Client: Which surface of the target does this minibinder cover? The target is a bacterial lysozyme: MKASNQLIVKIKEFEGLRLRAYRDSGGKPTIGYGHTLGVKMGQRITERQAEEMLEQDLWVAGRFPNTMKAIDTQGKYDAVVSFIFNLGVGNFKRSTLYRRILHHAPDRLIQAEFRRWVHSGGKVLPGLVKRREWEARRWVE

The starting binder has 63 residues: MYTFDELFDIYMDAMDSGDRRAMRYARREARRFLRAHADDDDPDGDAGYVRWMIDRIDAALRR

Predicted complex (target, then binder):
């Protein structure tokens, strides 16, 4: 599977577009739609380059979900890819979310695990709450 | 007695570990849950899922 247009629109909404490198809330150099790999402060890109980076980053985030038999709908794929895009495949593989998916938990338990991942620096971030809620809803679409 | 959510976590831990004692324990608690919810006949509800868990445990224990 590939990221749906709905997911692409939502990632763009959540990340916003920045054509000049900036530091995210964790101090990491970031550009485009949340792209971090190889970014240096002072870097500038075009909107087309930001689109290409996003496409590549979504392809990378989709690699592990595409190996999972339990990810059998576009909605489930999009929800998990969004989670991995934001939090990394390492965090996903270590999560109760991943374990519940592998064991075919009821959707309500999987959705609850999506909704738990809302903290940064010990605080609940409204932006993360919105992302996790969209992902939880997308899971059952 | 465990809630459904707690029971599901016990089930996951047993199945991930491959520990047959843990599987038998999870099955025992699953059967206890069903006895406590004997009048729940919704096949898509918690009791239906607990019956499914027992079937999965039984299959794993036969291997």
């Amino acid at each position: 599977m590939k990221a749906s247009n709905q997911l692409i629109v939502k990632i763009k909404e959540f990340e916003g577009l920045r054509l000049r490198a900036y530091r995210d809330s964790g101090g990491k150099p970031t550009i485009g739609y949340g792209h971090t790999l190889g970014v240096k402060m002072g870097q500038r890109i075009t909107e087309r380059q930001a689109e290409e980076m996003l496409e590549q980053d979504l392809w990378v985030a989709g690699r592990f979900p595409n190996t999972m038999k339990a990810i059998d709908t576009q909605g489930k794929y999009d929800a998990v890819v969004s989670f991995i895009f934001n939090l990394g495949v390492g965090n996903f593989k270590r999560s109760t979310l991943y374990r519940r998916i592998l064991h075919h938990a009821p959707d309500r338990l999987i959705q609850a695990e999506f909704r738990r991942w809302v903290h940064s620096g010990g605080k609940v971030l409204p932006g993360l709450v919105k992302r996790r809620e969209w992902e939880a809803r997308r899971w059952v679409e | 007695m465990y809630t459904f959510d707690e029971l599901f976590d016990i089930y996951m831990d047993a199945m991930d570990s491959g520990d047959r004692r843990a599987m038998r324990y999870a099955r025992r608690e699953a059967r206890r849950f069903l006895r406590a919810h004997a009048d729940d006949d919704d096949p898509d509800g918690d009791a239906g899922y607990v019956r499914w868990m027992i079937d999965r445990i039984d299959a794993a224990l036969r291997r």

Consultant: It covers two helical stretches and the loop between them. The target's H103, A105, P106 and L109 offer a packing surface, flanked by positively charged R99, R100 and R108. Binder helices 1 and 3 face this patch. All structures and binding effects here are computed predictions, not measurements.

Client: What happens with D5E, D16G and Y49F?

Consultant: They are predicted to destabilize the complex relative to the start, our running best. Originally, binder D5 pairs with target R108, D16 bonds to target R99 and H103, and Y49 rests against target P106. The variant cannot be placed reliably, so its contacts are unknown. Losing the D16 side chain is a plausible cost.

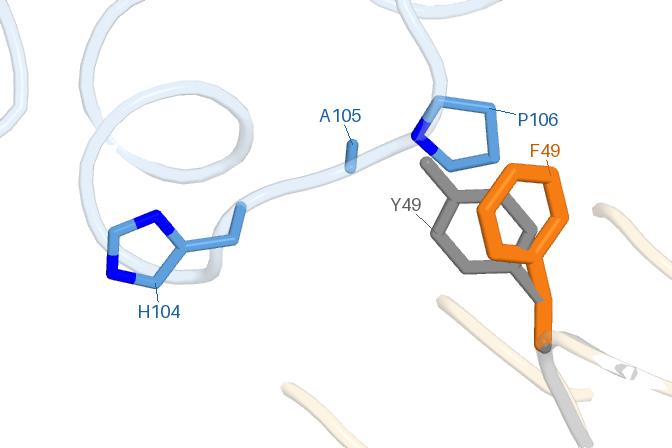
Y49F is overlaid on the earlier pose, with the old side chain gray, the new one orange and target H104, A105 and P106 blue. The close-ups each come from a single predicted structure, whose polar contacts are dashed; the text goes by what most predictions agree on, which may be fewer bonds.

Client: And F8L, D9A and Y49Q?

Consultant: The prediction is strong destabilization. Binder F8 normally nestles among target H103, A105, P106 and L109, while D9 forms a salt bridge with target R100. No dependable arrangement emerges, but leucine offers less surface, alanine has no charge and glutamine removes the ring beside P106.

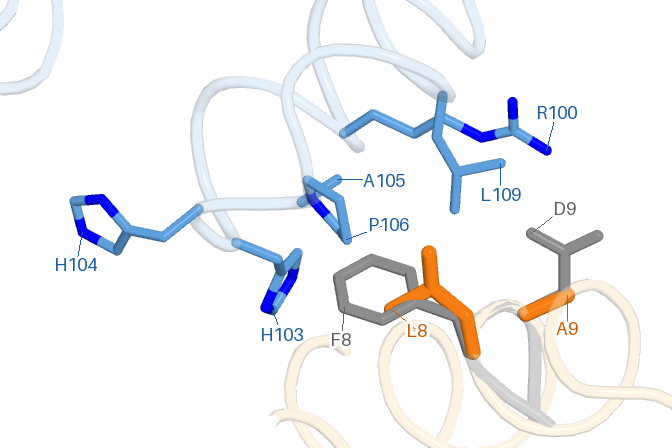
F8L and D9A are overlaid on the earlier pose near target R100, H103, P106 and L109.

Client: What about R62A?

Consultant: Predicted stability is essentially unchanged, so the start remains the running best. Neither side chain at this helix 3 position steadily touches the target. Binder Y49 gains a hydrogen bond to the target's H104 backbone, without evident benefit.

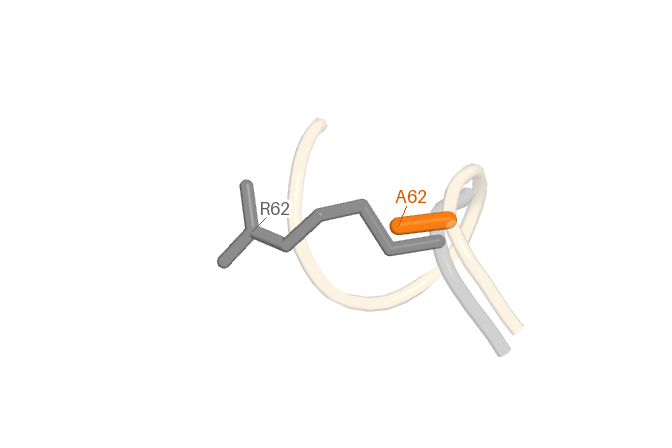
R62A is shown with no target residue close enough to draw.

Client: How do M12K and D16E fare?

Consultant: They are expected to destabilize the complex greatly. Binder M12 lies against target R99, R100 and H103. The new geometry is uncertain, but lysine might repel those arginines, and the longer glutamate might misalign the bonds D16 makes.

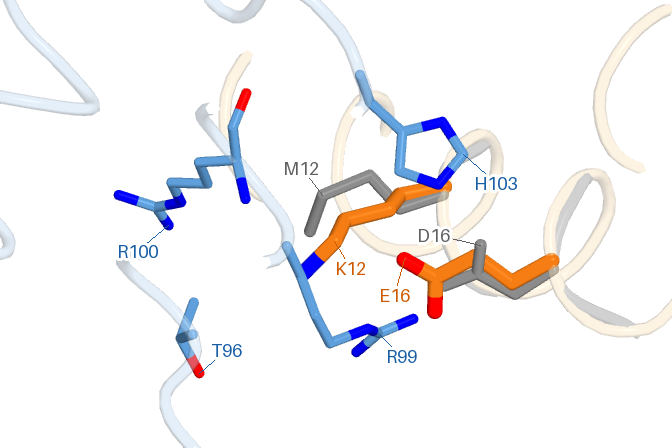
M12K and D16E are overlaid on the earlier pose beside target R99, R100 and H103.

Client: What of F4D, D9E and M15H?

Consultant: Marked destabilization is predicted, with no trustworthy placement. In the start, binder F4 covers target P106, R108 and L109, D9 pairs with target R100, and M15 grazes target H103. Swapping the greasy F4 ring for a small charged group seems costly, though the three changes cannot be separated.

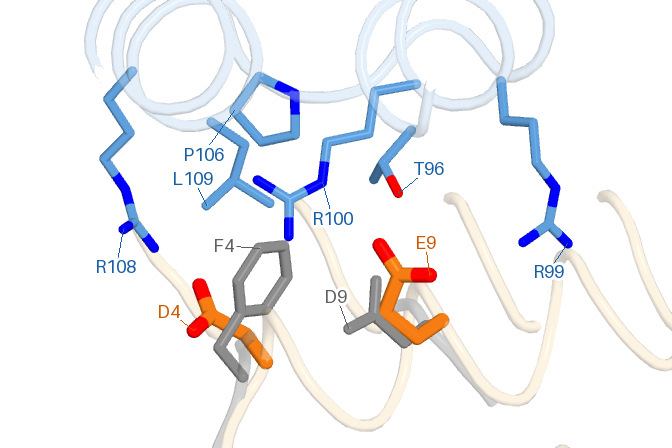
F4D and D9E are overlaid on the earlier pose near target R100, P106, R108 and L109.

Client: And M12P alone?

Consultant: It is predicted to destabilize the complex. Where the binder then sits is unclear. Proline lacks methionine's reach toward target R99, R100 and H103, and may also distort helix 1.

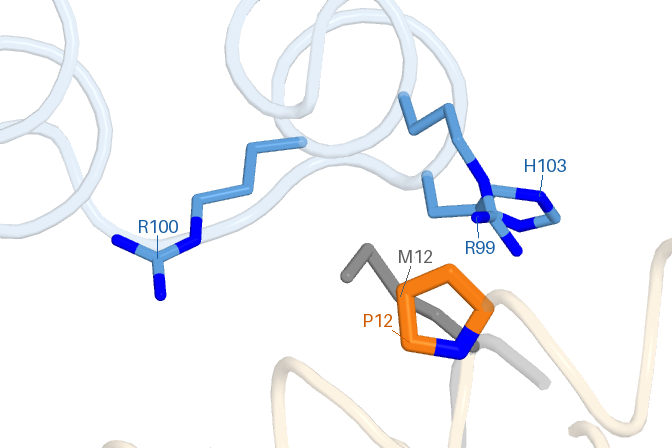
M12P is shown with target R99, R100 and H103.

Client: What do F8Y, D16G and D46V do?

Consultant: They sharply destabilize the modelled complex, leaving its arrangement unresolved. Glycine and valine cannot keep the aspartates' salt bridges to target R99 and R108, and tyrosine brings a hydroxyl into the largely nonpolar surroundings of binder F8. Any of these could contribute.

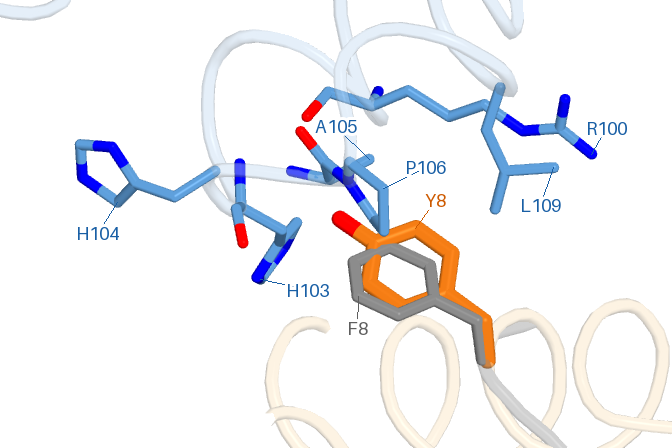
F8Y is overlaid on the earlier pose among target H103, A105, P106 and L109.

Client: How about D5W and D13W?

Consultant: This pair is predicted to destabilize the complex severely. Binder D5 and D13 pair with target R108 and R99, respectively. The tryptophans have no reliable contacts to inspect, but bulky neutral rings probably substitute poorly for those charges.

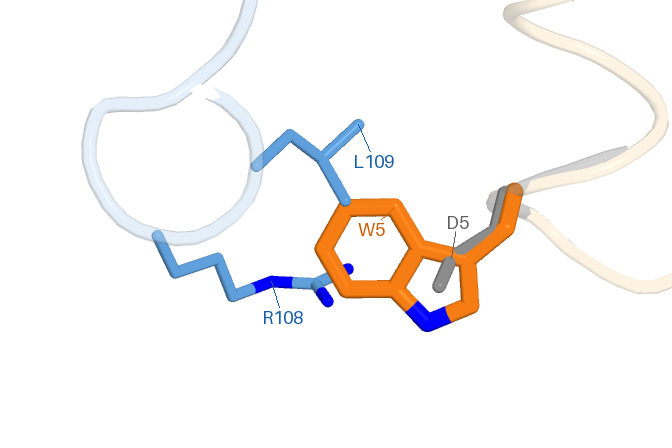
D5W is overlaid on the earlier pose beside target R108 and L109.

Client: And F4M, M15N and Y49L?

Consultant: The computed effect is destabilizing. Binder F4 and Y49 both set rings against target P106, while M15 lies at the edge of target H103. The variant's placement is doubtful, but hydrophobicity alone may not replace flat rings around that proline.

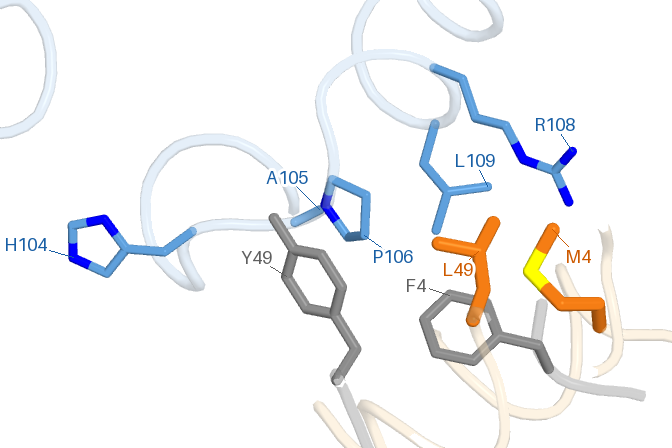
F4M and Y49L are shown near target H104, P106, R108 and L109.

Client: What follows from D13E, D46T and Y49E?

Consultant: They are predicted to destabilize the complex, and no clear binding mode appears. Binder position 13 keeps its charge but lengthens, position 46 loses the charge that pairs with target R108, and position 49 loses its ring against target P106. Their separate costs are unknown.

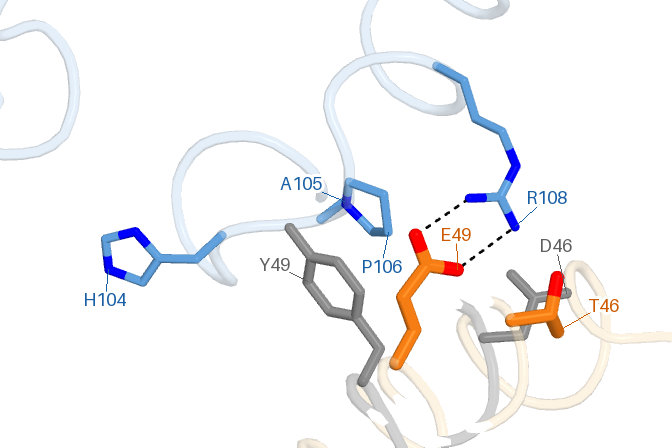
Y49E and D46T are shown with target H104, A105, P106 and R108.

Client: What about F4I, D5Y and F8I?

Consultant: Destabilization is expected. The new contacts cannot be established, but branched isoleucines may cover target P106 and L109 less well than the phenylalanines, and tyrosine cannot reproduce the salt bridge from binder D5 to target R108.

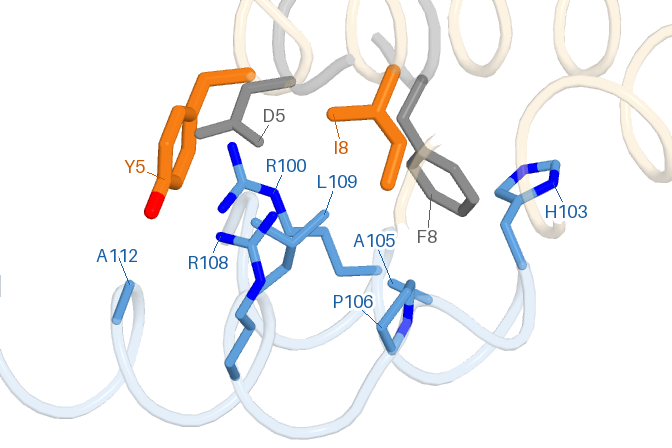
F8I and D5Y are shown near target H103, P106, R108 and L109.

Client: And M12E?

Consultant: It is predicted to destabilize the complex, with no settled geometry. A negative charge might seem suited to target R99 and R100, yet the result suggests that methionine's nonpolar contact with them and H103 matters more.

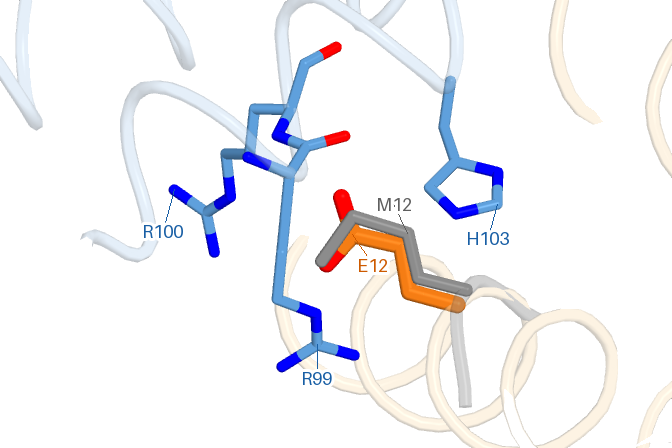
M12E is shown beside target R99, R100 and H103.

Client: How do Y49H and V50A fare?

Consultant: They are predicted to stabilize the complex, and this variant becomes the running best. Binder H49 rests against target P106 as tyrosine does, while position 50 has no lasting target contact before or after. A smaller ring or altered helix packing might help, but the contacts do not explain the gain.

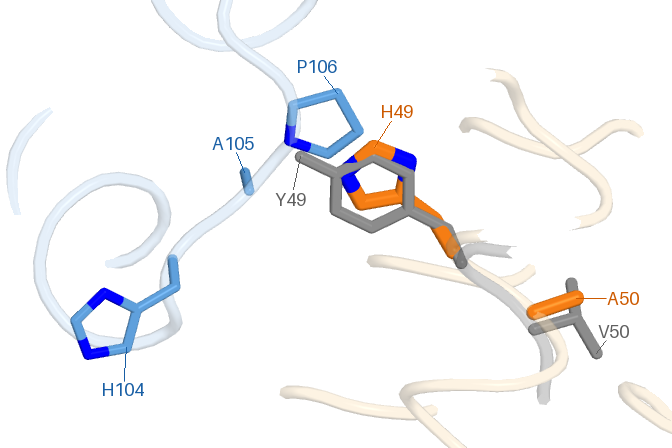
Y49H and V50A are shown with target H104, A105 and P106.

Client: What about A47V, G48A and M53I on that background?

Consultant: Together they stabilize the modelled complex and are carried forward. None of these helix 3 positions steadily contacts the target in either form, but binder H49 gains a hydrogen bond to the target's H104 backbone. Replacing glycine and adjusting nonpolar side chains may steady the helix, though no single change can take credit.

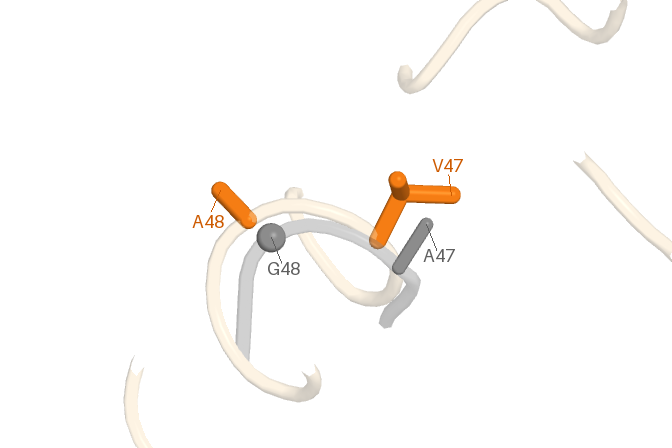
A47V and G48A are shown with no target residue near enough to draw.

Client: And D55A?

Consultant: It is predicted to be roughly neutral, so the running best keeps D55. Neither aspartate nor alanine at this helix 3 site engages the target consistently.

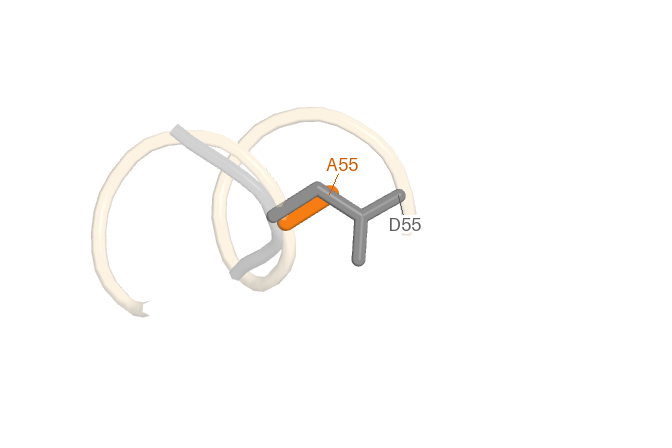
D55A is shown without any nearby target residue.

Client: What does W52R do?

Consultant: It is predicted to stabilize the complex substantially, giving a new running best. Binder W52 leans on target H104, whereas R52 has no persistent target contact. Elsewhere, binder M15 now presses against target H103, and binder loop residue D44 hydrogen-bonds to the backbone of target D107. That brings like charges close, and the salt bridge from binder D9 to target R100 disappears. Removing the bulky ring may let the binder settle differently, so the benefit appears indirect.

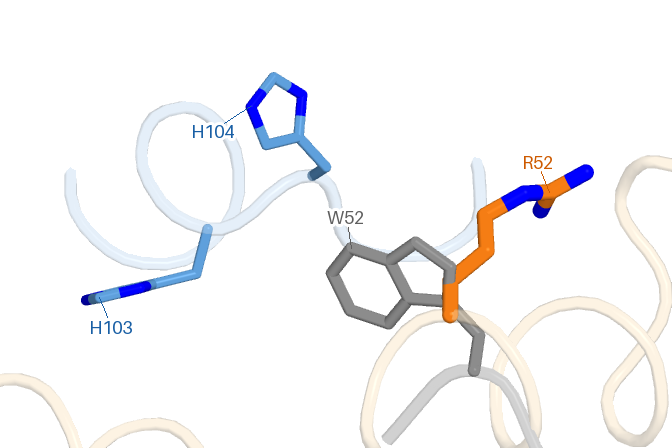
W52R is shown with target H103 and H104.

Client: And Y11K with M12H?

Consultant: A large destabilization is predicted, and neither change is kept. Binder Y11 only brushes target H103, while M12 fits against R99, R100 and H103. The variant has no convincing placement. Histidine may fit poorly where flexible methionine sits, and lysine adds positive charge near an already positive patch.

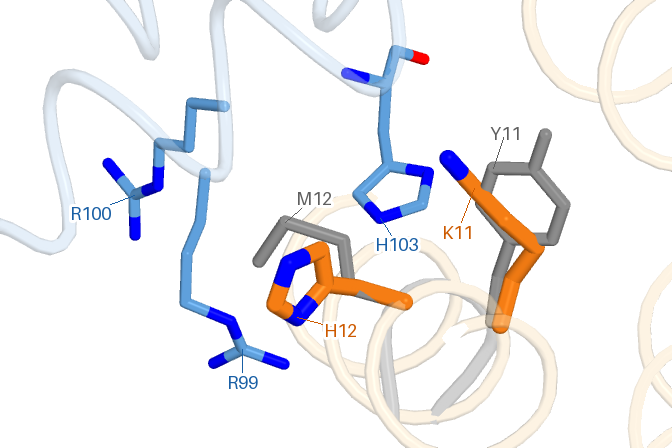
M12H and Y11K are overlaid on the earlier pose near target R99, R100 and H103.

Client: Which design is best overall?

Consultant: The one carrying A47V, G48A, Y49H, V50A, W52R and M53I, predicted to form a far more stable complex than the start: MYTFDELFDIYMDAMDSGDRRAMRYARREARRFLRAHADDDDPDGDVAHARRIIDRIDAALRR

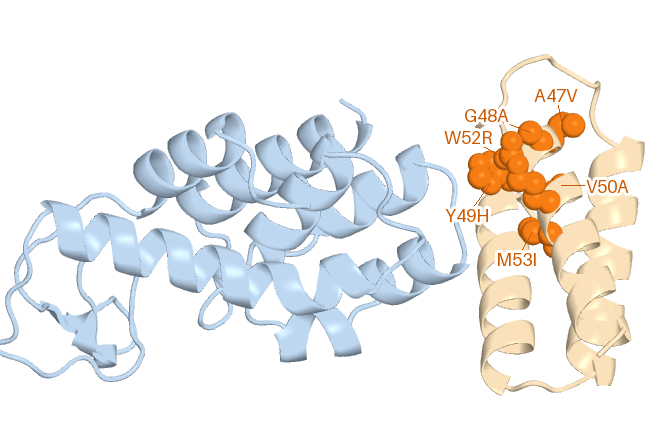
The final complex shows the target in pale blue, the binder in pale orange and the side chains that differ from the start as orange spheres.

Client: So what does this target want from a binder?

Consultant: The predictions favor a nonpolar strip on binder helix 1: phenylalanine at 4 against target P106, phenylalanine at 8 across H103, A105, P106 and L109, and methionine at 12 against R99, R100 and H103, with binder M15 alongside. Acidic binder residues border the strip, D13 and D16 facing target R99, and D5 and D46 facing target R108. Among these positions, only 12 is changed alone, so the other preferences are less certain.

On helix 3, they favor the combination that sets a histidine at 49 against target P106 and the H104 backbone, and arginine over tryptophan at 52. They argue against proline or charge at 12, replacing the phenylalanines, and removing the acids that face R99 and R108. Every predicted gain comes from adjusting helix 3 while leaving the helix 1 sequence intact.